The target is an SCP2 domain-containing protein from Bacillales.

Target sequence: MSQLNLMSEEWAAAFAAEANSGPDASRRQNVEENYWQWIEARKPNLNIVLGLAIKSDTDADLYSYFRIQEGVIVETWCDKGERRGEAQVVLGGTAEDWEELLRGPRNLSQNIMYRRLRLFQGNLHFFFRNIYYFAELLRQGMRVPAVVQTGAGNSAAEAAAGS

Starting binder: QTFEEILEEFLQYMPEDQREEFMEEFETFVDYYYNDDDDDDDFDNGDEEFDDEDLLNILGFVLMAFLETNPIENAPELERAAFSSMNRFFNQ

Folding the sequences together gives this model.
């Protein structure tokens, strides 16, 4: 099973496909129906660009963007933050934060609650009023097998260490 | 029905020995965004303070996160009661 580099164009496309496929059948059946109804009721007004970011004090940031129309991701792209002004919401954390989200033990909700994955950009009212949508979108998209790597993978890290 | 009445309903379904920790988690999360004067972040709170709708959404989110790490025997009943109470609030 190949893993994709987090925030790569390939990862963002796979994230979108997984997020658009919806929740696992078990979760859909086991969570109270009113929860899902709340998400569905908000989707017609969810016409935004969502940014997901790896933030770094020492390296360039890495961004993936997801254009959402009526709650469905219809376009993705990636950069180093140049287009972050197009995003209504940017969520993110450090490389370590993303690695912990990918491996556990904390679930997605805990990572948001404890600001390991936190809001960097956007309106707080909009974010919290749609928090269940964002949480489910992320839970679904993070099903994509991924690794957090620097630059051109291990070669960039090895070159830096070898110099 | 007010936010405070719905919060009390959530707490009544929660085992008493879990209530203080749940409230601490909820208040910490709210305080982090609501009362924190640190403006290093790029987000804003828009043109108004958190209203009851904001607080109820945060409450439900924190409840779900809390239950995932603090197993209780009646978690499904608590979730059902919580979201039913929230649904009543938003449909009043």
């Amino acid at each position: 099973m190949s893993q994709l580099n987090l925030m790569s164009e390939e990862w963002a496309a796979a994230f979108a496909a997984e997020a658009n496929s919806g929740p696992d059948a078990s979760r859909r059946q086991n969570v109270e129906e009113n929860y899902w109804q709340w998400i569905e009721a908000r989707k017609p007004n969810l016409n935004i660009v969502l940014g997901l970011a790896i933030k770094s004090d020492t390296d360039a940031d890495l961004y993936s963007y997801f254009r959402i129309q009526e709650g469905v991701i219809v376009e993705t792209w990636c950069d180093k933050g140049e287009r972050r002004g197009e995003a209504q919401v940017v969520l993110g954390g450090t490389a370590e934060d993303w690695e912990e989200l990918l491996r556990g033990p904390r679930n997605l909700s805990q990572n948001i609650m404890y600001r390991r994955l936190r809001l960097f950009q956007g309106n707080l009212h909009f974010f919290f009023r749609n928090i269940y949508y964002f949480a489910e979108l992320l839970r679904q998209g993070m099903r994509v097998p991924a690794v957090v790597q620097t630059g051109a993978g291990n070669s960039a890290a090895e070159a830096a260490a070898g110099s | 029905q007010t936010f405070e009445e719905i919060l009390e309903e959530f707490l009544q379904y929660m085992p008493e020995d879990q209530r203080e920790e749940f409230m601490e988690e909820f208040e910490t999360f709210v305080d982090y965004y609501y009362n924190d004067d640190d403006d290093d972040d790029d987000f804003d709170n828009g043109d108004e303070e958190f209203d009851d709708e904001d607080l109820l959404n945060i409450l439900g989110f924190v409840l779900m996160a809390f239950l995932e790490t603090n197993p209780i025997e009646n978690a499904p009943e608590l979730e059902r009661a919580a979201f039913s109470s929230m649904n009543r609030f938003f449909n009043q």

Every structure and outcome here is a computed prediction, not a laboratory measurement.

## Variant 1: Y33V/N57I/E68Y

In the starting binder, the first reference, Tyr33 rests on target Leu124 and Phe128, while binder Asn57 and Glu68 hydrogen-bond to target Tyr132 and Asn107, respectively. Taken as a set, these swaps are predicted to disfavor binding strongly. No reliable binding mode emerges. Losing an aromatic contact and two polar side chains may be responsible, but their effects cannot be separated.

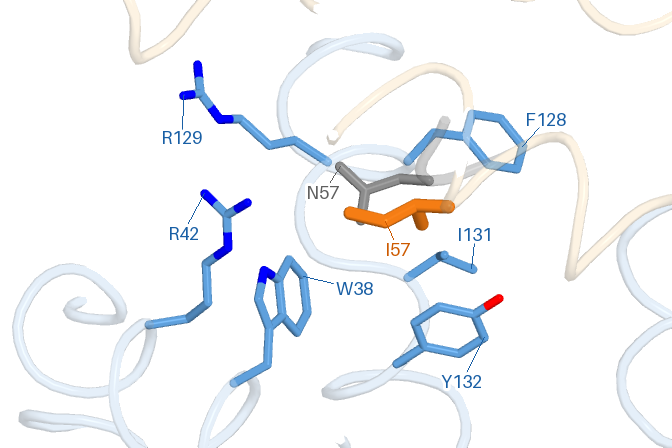
N57I near target Trp38, Phe128 and Tyr132, with the old side chain gray, the new one orange and target residues blue. Dashes in these pictures mark polar contacts in a single prediction; only those that persist from model to model count as bonds in the text.

## Variant 2: D42Q/T69N/F90I

Binder loop residue Asp42 pairs backbones with target Phe120; the binder's helical Thr69 and Phe90 touch target Gln110 and Trp38. In silico, affinity improves, and this variant becomes the reference. Gln42 keeps the pairing, Asn69 adds a hydrogen bond to target Asn107, and Ile90 reaches target Arg42 as well as Trp38. Either addition could explain the gain.

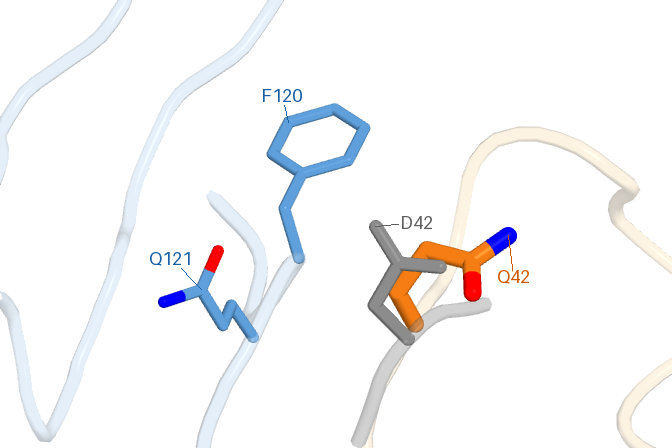
D42Q beside target Phe120 and Gln121.

## Variant 3: D44N/E53D/G60Y

Binder Asp44 pairs backbones with target Gly122. In binder helix 3, Glu53 forms salt bridges with target Arg42 and Arg129, and Gly60 grazes target Tyr132. With these swaps, the modelled complex seems far more loosely bound. Asn44 retains the pairing and Tyr60 lies against Tyr132, but the shorter Asp53 loses both bridges. That loss, or crowding at position 60, is a likely cause.

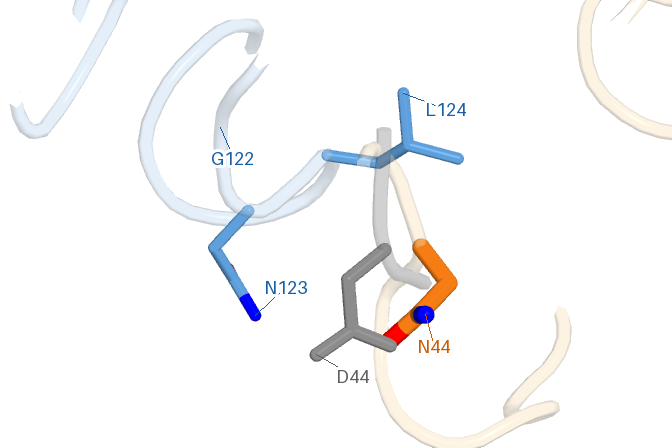
D44N beside target Gly122, Asn123 and Leu124.

## Variant 4: Q42E/M64L/P76R

Binder Gln42 pairs with the target's Phe120 backbone, Met64 contacts target Val31 and Tyr35, and Pro76 in helix 4 skims target Glu32. Swapped into the reference, these changes leave predicted binding about the same and are not kept. Arg76 gains a salt bridge to Glu32 and Leu64 touches target Tyr35 and Tyr132, but Glu42 loses the backbone pairing. Gains and losses may cancel.

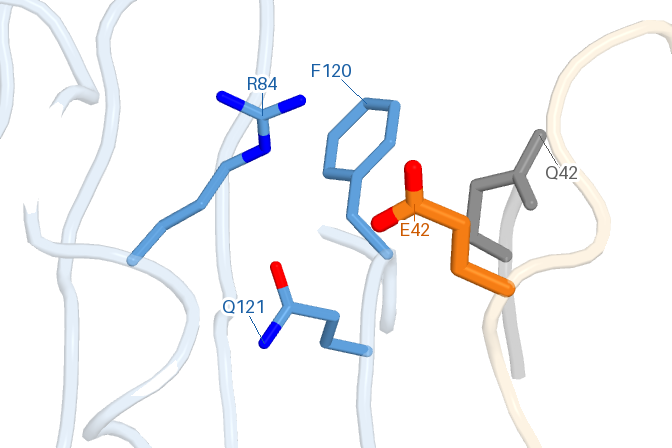
Q42E with target Arg84, Phe120 and Gln121.

## Variant 5: Y33P/Q42R

Tyr33 in binder helix 2 covers target Leu124 and Phe128, and Gln42 ties the binder's loop to target Phe120. Taken together, the swaps are expected to weaken binding greatly. Pro33 only brushes target Arg115, and Arg42 has no lasting partner. Proline removes the aromatic ring and may distort the helix, compounding the lost loop pairing.

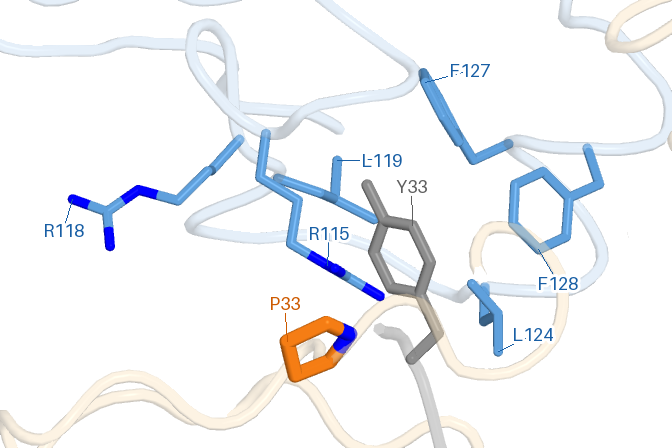
Y33P near target Arg115, Leu124 and Phe128.

## Variant 6: F29N/Y32F/R80P

Binder Phe29 sits among target Ile112, Met113, Phe128 and Ile131; binder Tyr32 contacts target Tyr114 and Arg115, and Arg80 pairs with target Glu32. Computed affinity falls far below that of the reference. The binder cannot be placed with confidence. Plausible causes are a small polar residue facing a hydrophobic patch and a proline within helix 4.

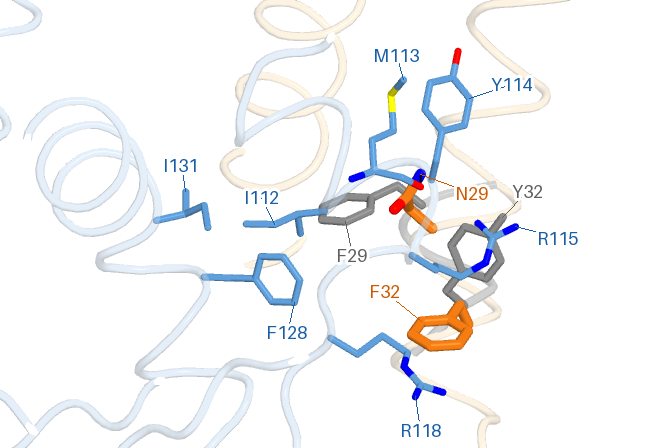
F29N/Y32F near target Ile112, Met113, Arg115 and Phe128.

## Variant 7: D38Y/G60I/M86V

On the binder, loop residue Asp38 has no stable contact, Gly60 lies just within reach of target Tyr132, and Met86 spans target Trp38 and Tyr132. With these swaps, the complex is predicted to be more loosely bound. Tyr38 meets target Arg115 and Ile60 meets Tyr132, but Val86 and binder Phe83 both lose Tyr132. The added bulk and shortened reach may disturb packing around that ring.

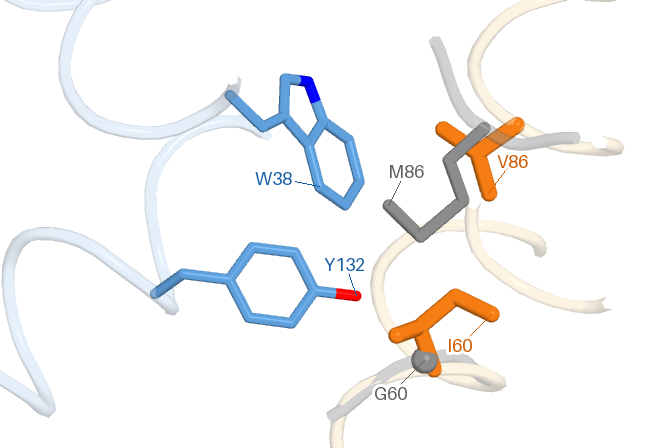
G60I/M86V with target Trp38 and Tyr132.

## Variant 8: G60Q/V62P

Both positions lie in binder helix 3, where Gly60 grazes target Tyr132 and Val62 leans on target Met113. Introduced into the reference, the pair severely impairs predicted binding. There is no dependable model of the new contacts. Proline probably disrupts this central helix, although glutamine may also fit poorly.

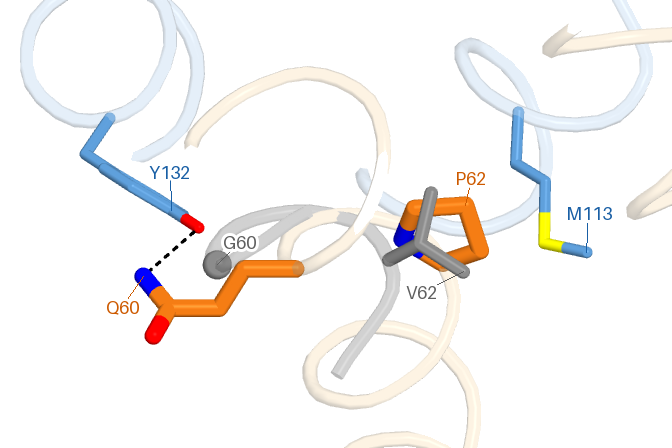
G60Q/V62P with target Met113 and Tyr132.

## Variant 9: D44E/I58M/N87R

Binder Asp44 bonds to the backbone of target Gly122, while the binder's Ile58 and Asn87 touch target Phe128 and Trp38. As a group, the swaps appear to favor binding in the prediction, giving a new reference. Met58 stays on Phe128, Glu44 loses steady contact, and Arg87 only skims the target. Binder Phe61 gains target Ala135, perhaps through repacking around the flexible methionine, but the contacts do not clearly explain the improvement.

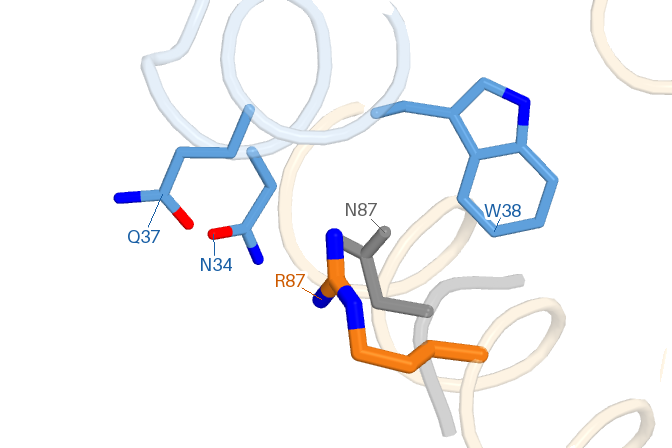
N87R near target Asn34, Gln37 and Trp38.

## Variant 10: F61Y/R80L/M86P

Binder Phe61 nestles among target Ser109, Ile112, Met113, Ile131, Tyr132 and Ala135. In helix 4, Arg80 engages target Glu32 and Asn34, and Met86 covers target Trp38 and Tyr132. In silico, affinity declines sharply. Tyr61 hydrogen-bonds to the Ser109 backbone but loses Tyr132 and Ala135, Leu80 cannot form the salt bridge, and Pro86 disengages. A hydroxyl in a largely nonpolar pocket, the lost charge and a strained helix could each contribute.

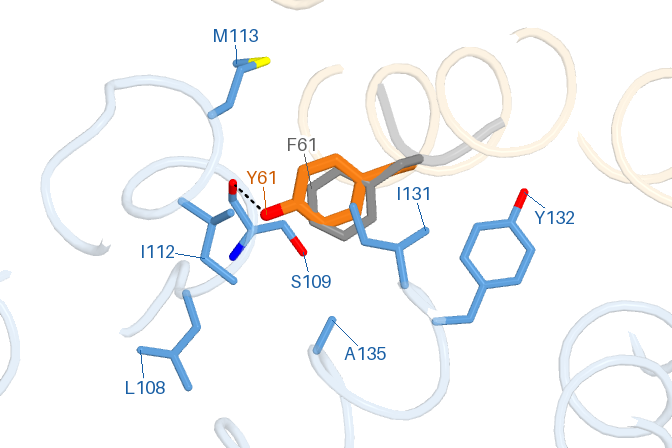
F61Y among target Ser109, Ile112, Met113, Ile131 and Tyr132.

## Variant 11: D51P/R80F/F83K

Binder Asp51 and Arg80 form salt bridges with target Arg129 and Glu32, and binder Phe83 sits against target Asn34, Tyr35, Trp38 and Tyr132. With these swaps, the modelled complex seems less tightly bound. Both bridges disappear, and Lys83 leaves the aromatic cluster for Glu32. Lysine is probably a poor substitute for a ring here, though the lost bridges may matter as much.

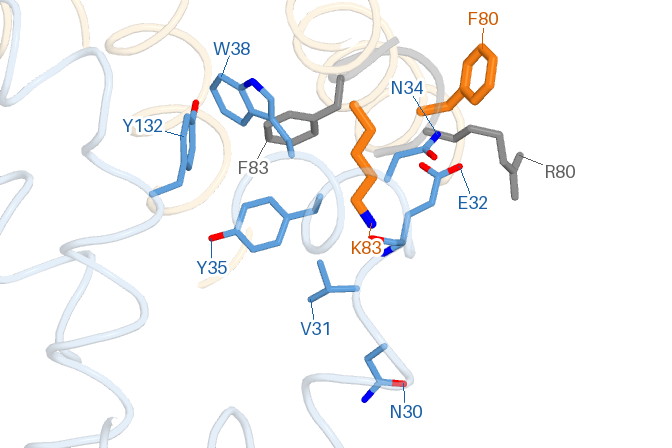
R80F/F83K near target Glu32, Tyr35, Trp38 and Tyr132.

## Variant 12: F43L/D47L/E68D

Binder loop residues Phe43 and Asp47 lightly touch target Gly122 and His125, while binder Glu68 contacts target Asn107 and Arg139. Placed in the reference, these swaps leave expected binding essentially unchanged and are not carried forward. Leu43 settles against target Leu119 through Gln121 and Leu124, Leu47 remains peripheral, and Asp68 moves the salt bridge from Arg139 to target Arg27. These positions may tolerate some variation.

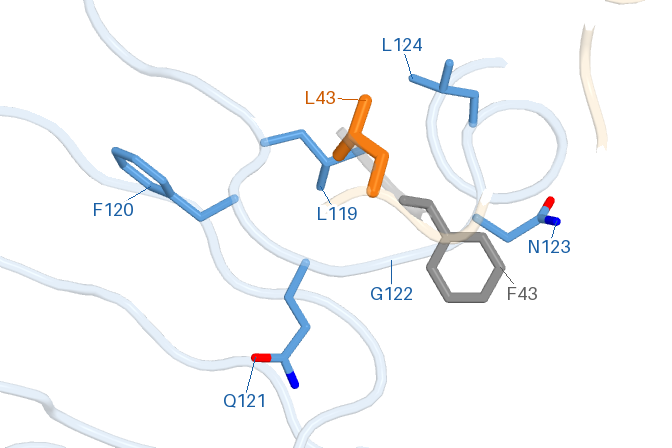
F43L beside target Leu119, Phe120, Gln121 and Leu124.

## Variant 13: N57E/R80H

Binder Asn57 hydrogen-bonds with target Trp38 and Tyr132 and touches Phe128; binder Arg80 pairs with target Glu32. Taken together, the swaps are predicted to disfavor binding. Glu57 keeps those bonds and adds a salt bridge to target Arg42, while His80 hydrogen-bonds to Glu32 without a salt bridge. Placing a charge among aromatic rings, or giving up arginine's charge, may outweigh the gain.

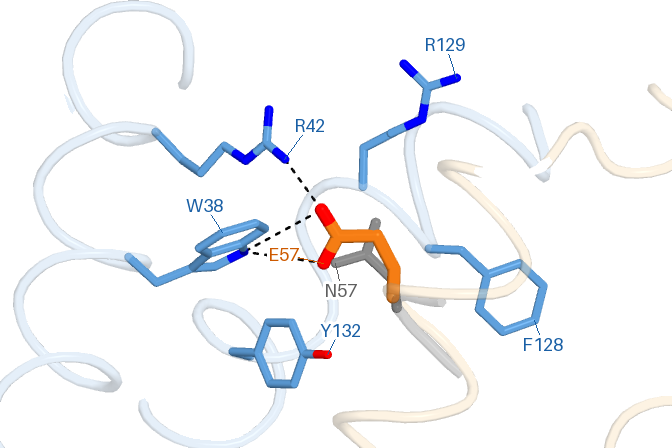
N57E near target Trp38, Arg42, Phe128 and Tyr132.

## Variant 14: D54Y/R80K

Asp54 in binder helix 3 hydrogen-bonds to target His125 and pairs with Arg129, while binder Arg80 holds target Glu32 and Asn34. Computed affinity drops steeply relative to the reference. Tyr54 lies against target Leu124, His125 and Phe128, and Lys80 still touches Glu32, but neither keeps its polar bonds. Binder Asp51 also loses its bridge to Arg129, suggesting that extra packing cannot replace these charge pairs.

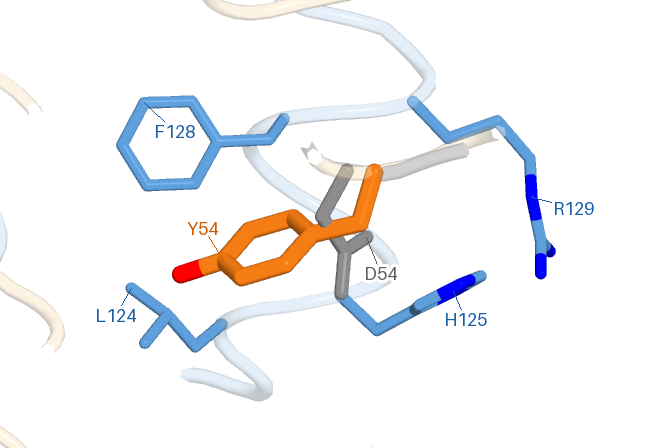
D54Y with target Leu124, His125, Phe128 and Arg129.

## Variant 15: Q12S/P76R

Gln12 in binder helix 1 has no regular target contact, and binder Pro76 just reaches target Glu32. With Q12S/P76R, the predicted complex seems more tightly bound, and both swaps are kept. Ser12 remains unengaged, and Arg76 brushes target Gln29 through Glu32; elsewhere, binder Asp38 gains a salt bridge to target Arg118. Positive charge near Glu32 may help, but P76R also appears in the neutral variant 4, so the cause is uncertain.

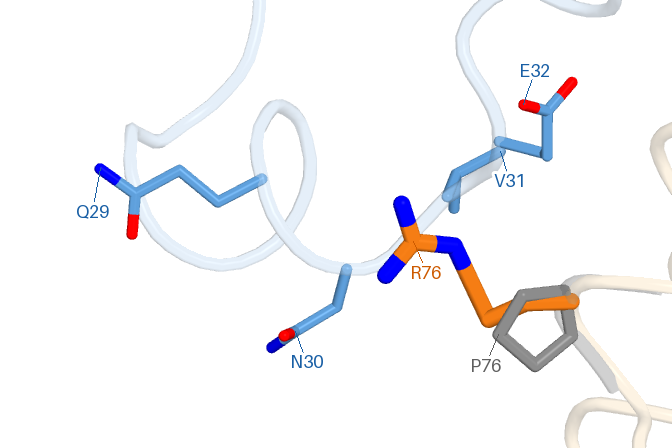
P76R beside target Gln29, Asn30, Val31 and Glu32.

## What the predictions favor

Variant 15 is the best design overall. It carries Q12S/D42Q/D44E/I58M/T69N/P76R/N87R/F90I and is predicted to bind far better than the start, with a confidently modelled interface.

Final binder: QTFEEILEEFLSYMPEDQREEFMEEFETFVDYYYNDDDDDDQFENGDEEFDDEDLLNMLGFVLMAFLENNPIENARELERAAFSSMRRFINQ

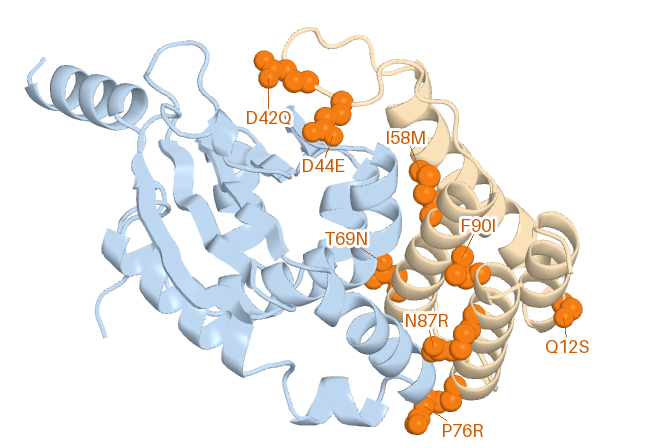
The final complex, with the target pale blue, the binder pale orange and side chains that differ from the start as orange spheres.

The predictions favor a hydrophobic center on the binder. Phe61 fills the pocket around target Ile112, Met113 and Ile131; Phe29, Tyr33 and Met58 cover target Phe128; and Phe83 and Met86 meet target Trp38 and Tyr132, beside the binder's neutral, hydrogen-bonding Asn57.

Around that center, they favor complementary charges: acids at binder positions 51, 53 and 54 facing target Arg129, with glutamate at 53 also reaching target Arg42, an acidic loop near target Arg118, and arginine at 80 opposite target Glu32. Every improved design also keeps the backbone pairing between binder position 42 and target Phe120.

The changes to avoid are prolines within the contacting helices, bulk at binder Gly60, polar replacements for the central phenylalanines, and loss of the salt bridges to target Arg129 and Glu32. Because every variant combines swaps, these preferences remain inferences about individual positions.